Researcher: The target is a NUDIX hydrolase from Bacillales: MFVWEGSAAVCVNDHRQLLMVLQGTPEEPKRWSVPSGGKKPGETLQECCVREVWEETGFVARIRREMWVKRMKSNDAQITVHYFETEIIGGHPRLHDPDGLIHEVAWISPEALEHLELSFPEDRDPLLSVLRSRRSP

The starting minibinder is: SEKRLSDYLFLLVLRLIRLGAEVAAMPGPGARERYIEEERRRMLASMPESEREDAEEIIEGFIEDLRQ

Modeller: All structures and binding effects here come from computed models of the complex, not from measurements.

Researcher: What's the binding verdict on E2V, in the binder's N-terminal strand?

Modeller: The starting design has no reliable placement on the target, so E2's partners are unknown. The prediction is indifferent: no real change. Valine leaves the placement unresolved, and the starting design remains the template, the best so far, on which each mutant is built.

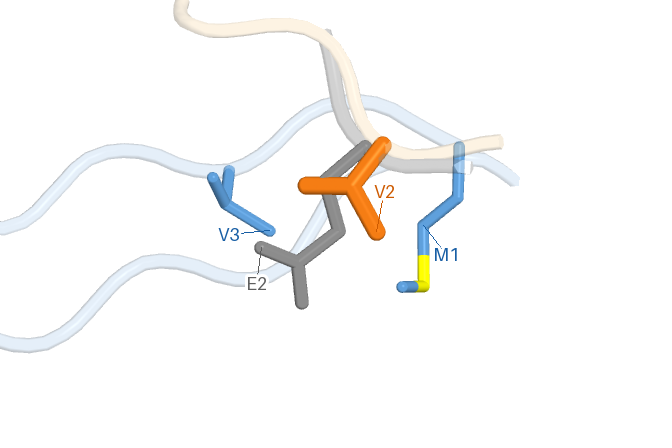
E2V near target M1 and V3, with the old side chain gray, the new one orange and target residues blue. The close-ups each come from a single predicted structure, whose polar contacts are dashed; the description keeps to bonds found in a majority of the models.

Researcher: Tell me if F62M, in helix 3, compromises binding.

Modeller: F62 has no contacts I can trust in this template. Predicted binding is about the same. With flexible methionine replacing the ring, the binder still lacks a convincing position.

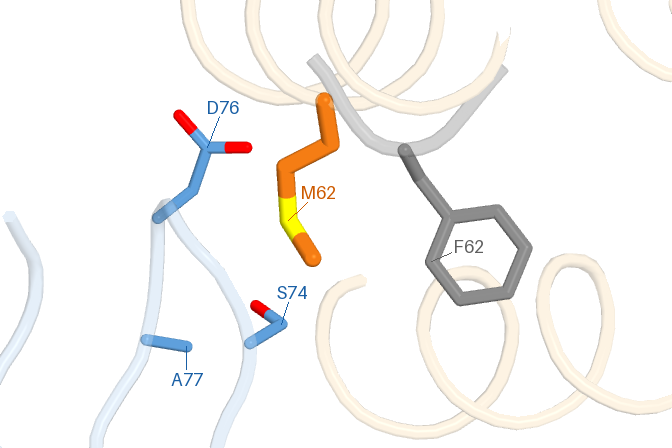
F62M with target S74, D76 and A77.

Researcher: Does E57V, also in helix 3, favour binding or disfavour it?

Modeller: E57's partners are equally uncertain. Neither, the prediction suggests. Removing this charge doesn't settle how the binder docks.

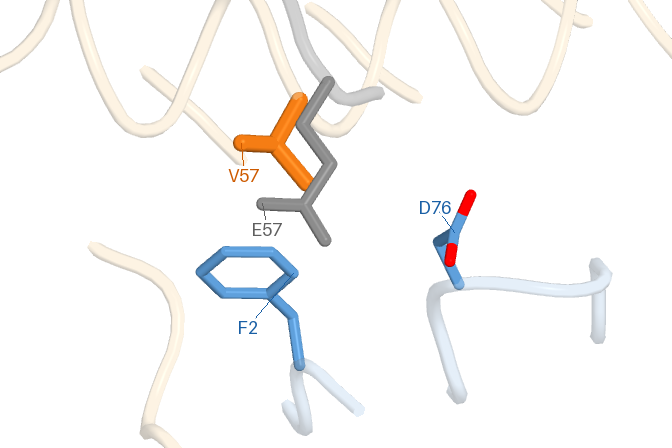
E57V with target F2 and D76.

Researcher: What's R4T, back in the strand, likely to do to binding?

Modeller: I can't assign R4 any contacts here. Likely nothing, by prediction. Threonine generally suits strands, but the complex stays too uncertain to interpret.

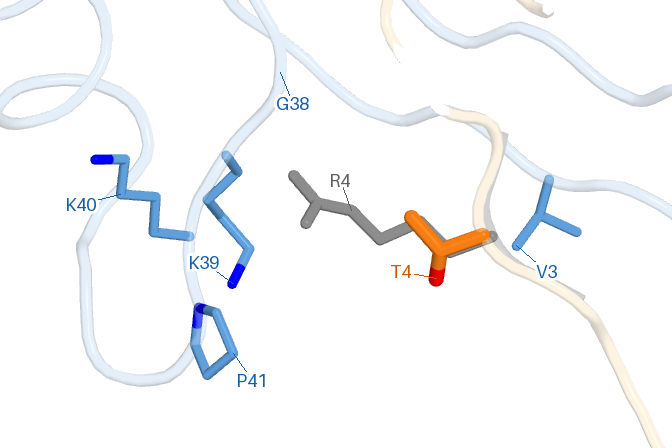
R4T with target V3 and G38 through P41.

Researcher: What's the verdict on F10M, in helix 1?

Modeller: F10 likewise has no dependable partners. Favourable: stronger predicted binding. The binder now takes a well-defined position, with M10 against target strand residues W4 and I79. Methionine may adapt to this hydrophobic patch better than a rigid ring does. F10M joins the template.

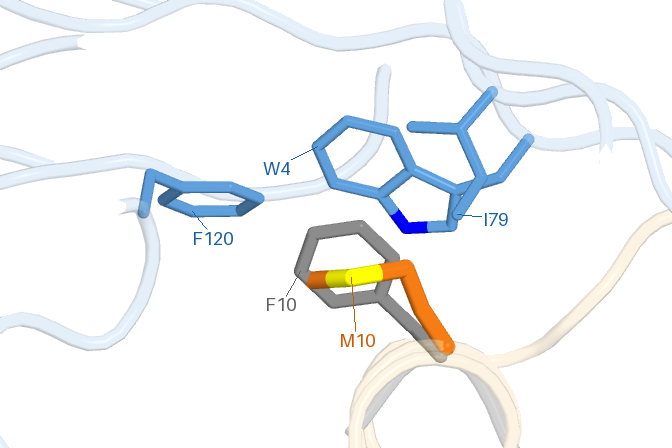
F10M with target W4, I79 and F120.

Researcher: Tell me if Y8D compromises binding.

Modeller: Y8, in helix 1, rests against target loop residues T25 and L101. Yes, predicted binding is compromised. Aspartate keeps no consistent contact, probably because it is too short and polar to cover the surface the ring did. Y8 stays.

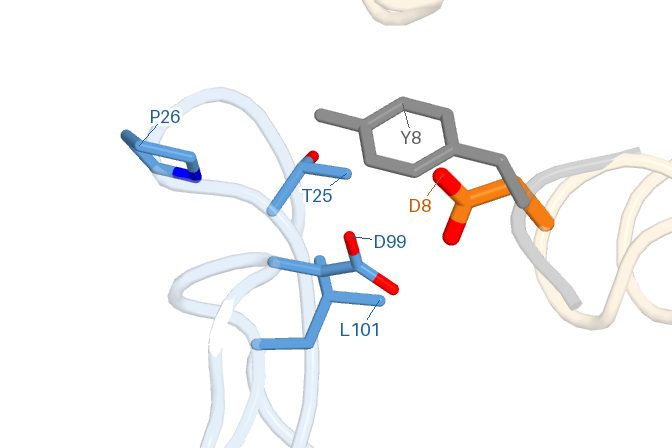
Y8D with target T25, P26, D99 and L101.

Researcher: Does A45G favour binding or disfavour it?

Modeller: A45, in helix 2, only grazes target E27. Neither, it seems from the model. Glycine loses that touch, while binder R42 gains a salt bridge to target E28. These changes may be minor or may cancel, and the template keeps alanine.

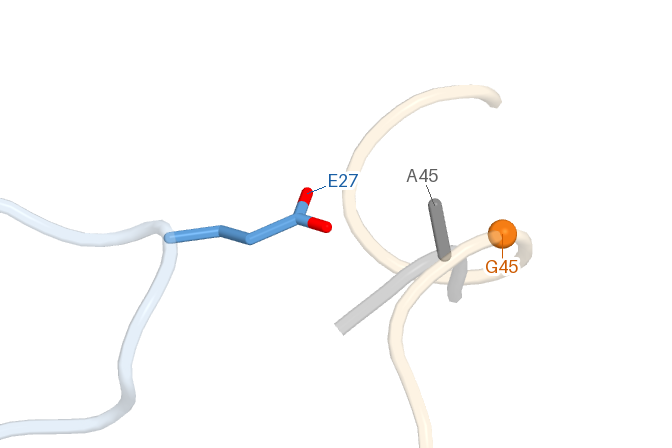
A45G with target E27.

Researcher: What's R18Q likely to do?

Modeller: R18, in helix 1, lies against target R31, putting two positive charges close together. The mutation is predicted to diminish binding. Glutamine removes the like-charge pairing but makes no lasting contact. Arginines can stack their flat ends, so the packing may be worth more than the repulsion costs. R18 stays.

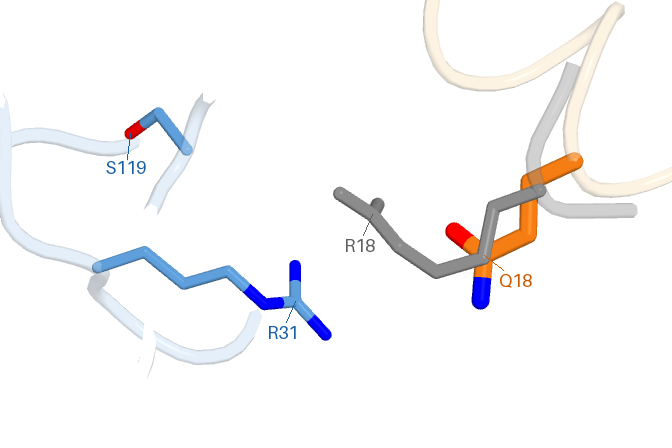
R18Q with target R31 and S119.

Researcher: What's the binding verdict on R4P?

Modeller: In this template, R4 hydrogen-bonds to the backbone of target K39. Unfavourable: weaker predicted binding. Proline loses that bond and merely brushes target F2 and V3. It also constrains the backbone and lacks an amide hydrogen, which plausibly disturbs the binder's strand. It isn't carried forward.

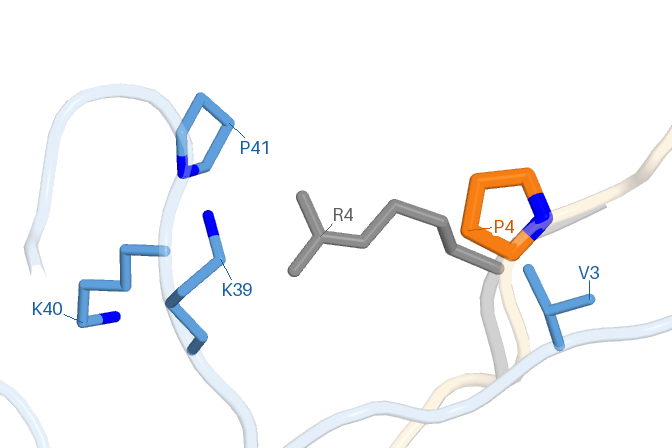
R4P with target V3, K39, K40 and P41.

Researcher: Tell me if R4I compromises binding.

Modeller: This replaces the same arginine, with its bond to target K39. No, modelled binding is intact, though not improved, so R4 remains. Isoleucine also loses the bond and only skims target V3. The bond therefore looks dispensable, and proline's penalty more likely comes from its backbone shape.

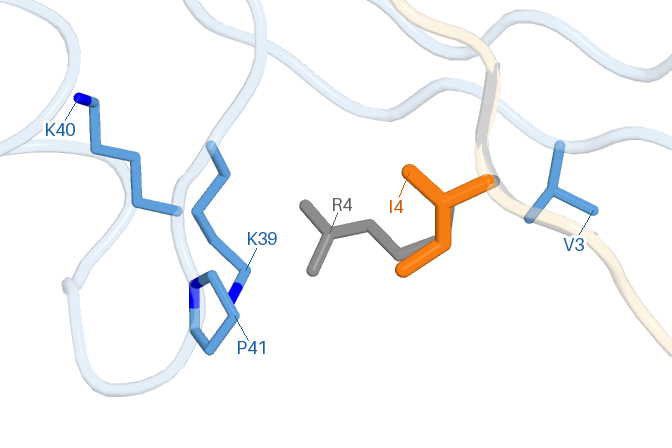
R4I with target V3, K39, K40 and P41.

Researcher: Does L5M favour binding or disfavour it?

Modeller: L5, in the loop after the strand, nestles against target F2, V3 and W4 and shares a backbone hydrogen bond with V3. The prediction favours it. M5 keeps all of these, and binder L14 gains contact with target S119. An unbranched side chain may let helix 1 settle better, though the local contacts don't explain the gain. L5M joins F10M in the template.

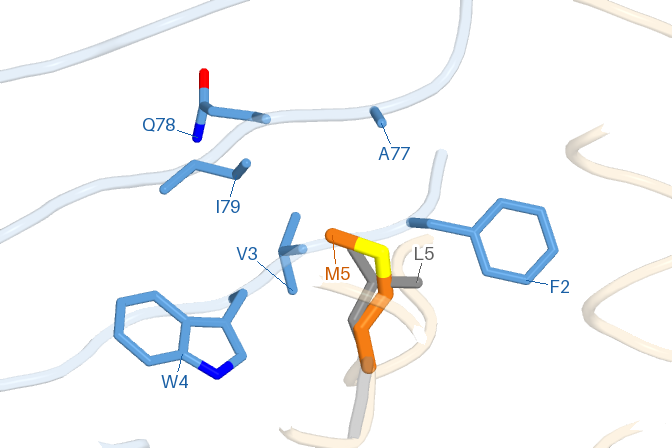
L5M with target F2 through W4 and A77 through I79.

Researcher: What's I58V likely to do to binding?

Modeller: I58, in helix 3, leans on target F2. Likely diminish it, according to the model. Valine still reaches F2, but binder S46 loses contact with target E27. The smaller side chain may shift how the helices sit, so the effect could extend beyond the mutated site. I58 stays.

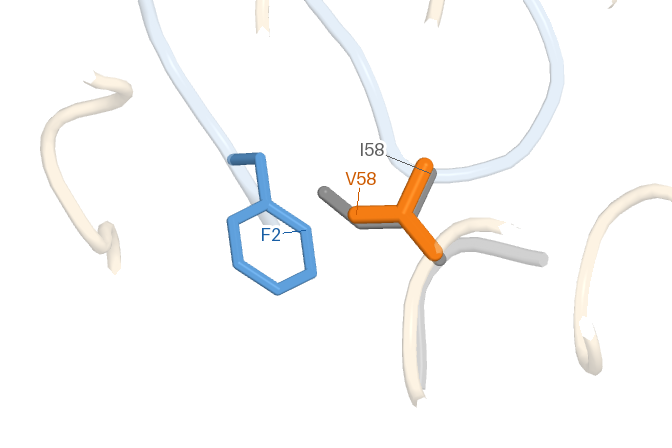
I58V with target F2.

Researcher: What's the verdict on S46K?

Modeller: S46, in helix 2, sits against target E27. Unfavourable: binding is computed to weaken. Lysine meets target E28 instead and forms a salt bridge, but helix 1 loses contacts: D7's hydrogen bond to the target G38 backbone, Y8's packing with target T25, and L14's with target S119. Accommodating lysine may displace that helix, costing more than the bridge returns. The template keeps serine.

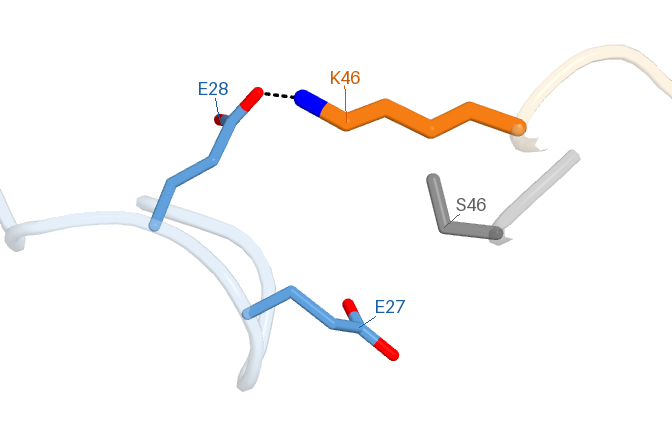
S46K with target E27 and E28.

Researcher: Tell me if M5F compromises binding.

Modeller: M5 fits against target F2, V3 and W4, with the backbone bond to V3. Yes, predicted binding is severely compromised. The binder no longer has a trustworthy placement at all. Since leucine and methionine both fit, the ring is probably too bulky or rigid for this spot. M5 stays.

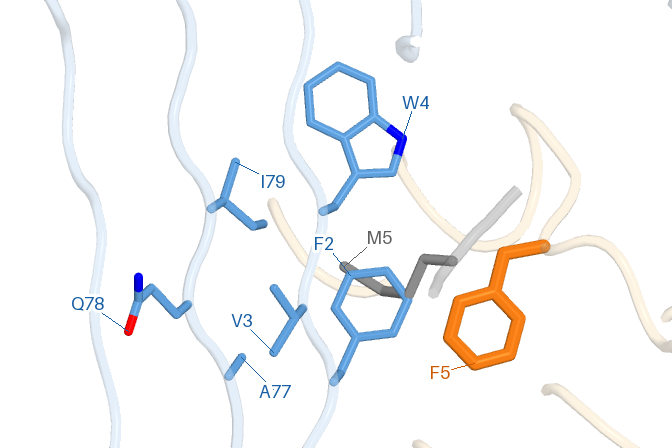
M5F with target F2 through W4 and A77 through I79.

Researcher: Does F62H favour binding or disfavour it?

Modeller: In the current template, F62 lies against target S74 and N75. Favours it, in the prediction. Histidine keeps that packing and adds hydrogen bonds to S74's side chain and backbone. A polar ring seems to suit this polar patch. Methionine offers no comparable bonds, though F62M appeared on a template with uncertain docking, so the comparison is loose. F62H joins the template.

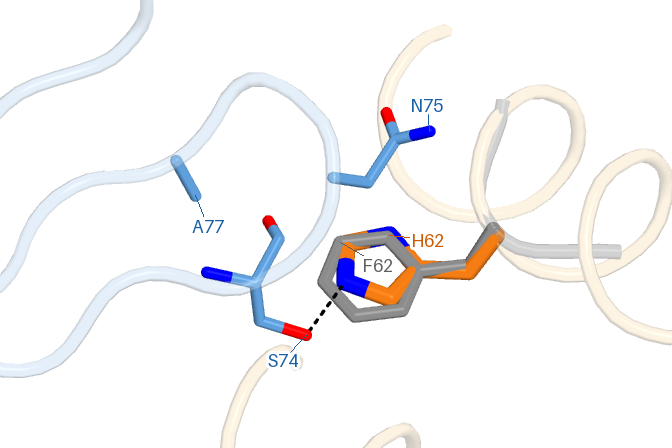
F62H with target S74, N75 and A77.

Researcher: What's R15W likely to do?

Modeller: R15, in helix 1, makes only glancing contact with target E28. Likely nothing: expected binding is about the same. Tryptophan lies against target E27 and E28, and binder R42 gains a hydrogen bond to E27's backbone. Covering this acidic loop may bring little when a positive charge is given up in exchange. R15 stays.

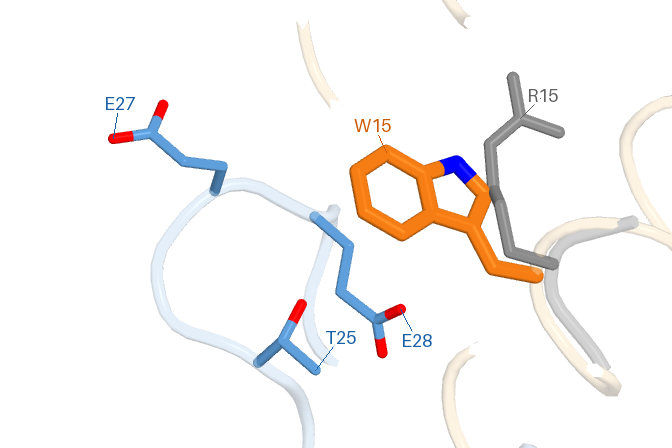
R15W with target T25, E27 and E28.

Researcher: Which design comes out best overall?

Modeller: L5M+F10M+F62H, which has a confidently modelled interface and is predicted to bind far better than the start: SEKRMSDYLMLLVLRLIRLGAEVAAMPGPGARERYIEEERRRMLASMPESEREDAEEIIEGHIEDLRQ

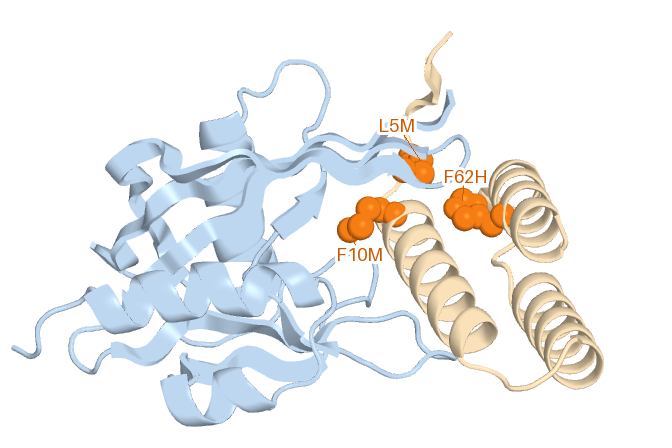
The whole final complex, with the target pale blue, the binder pale orange and the side chains that differ from the start as orange spheres.

Researcher: What does this target want from a binder?

Modeller: The predictions favour flexible hydrophobic side chains against the patch around target F2, W4 and I79. Methionine is preferred at binder positions 5 and 10, and isoleucine over valine at 58. Alongside, binder S1, K3 and M5 make backbone hydrogen bonds with the target strand carrying M1 and V3, so position 4 should suit a strand, as arginine and isoleucine do.

Around that core, the predictions favour tyrosine over aspartate at 8, facing target T25, and arginine's reach at 18, despite the like charge on target R31. At 62 they favour a ring that can both pack against and hydrogen-bond to target S74.

They argue against phenylalanine at 10 and especially at 5, proline at 4, and lysine in place of the small serine at 46. New contacts with target E27 and E28 bring no predicted gain in these mutants, and don't appear worth disturbing helix 1 for.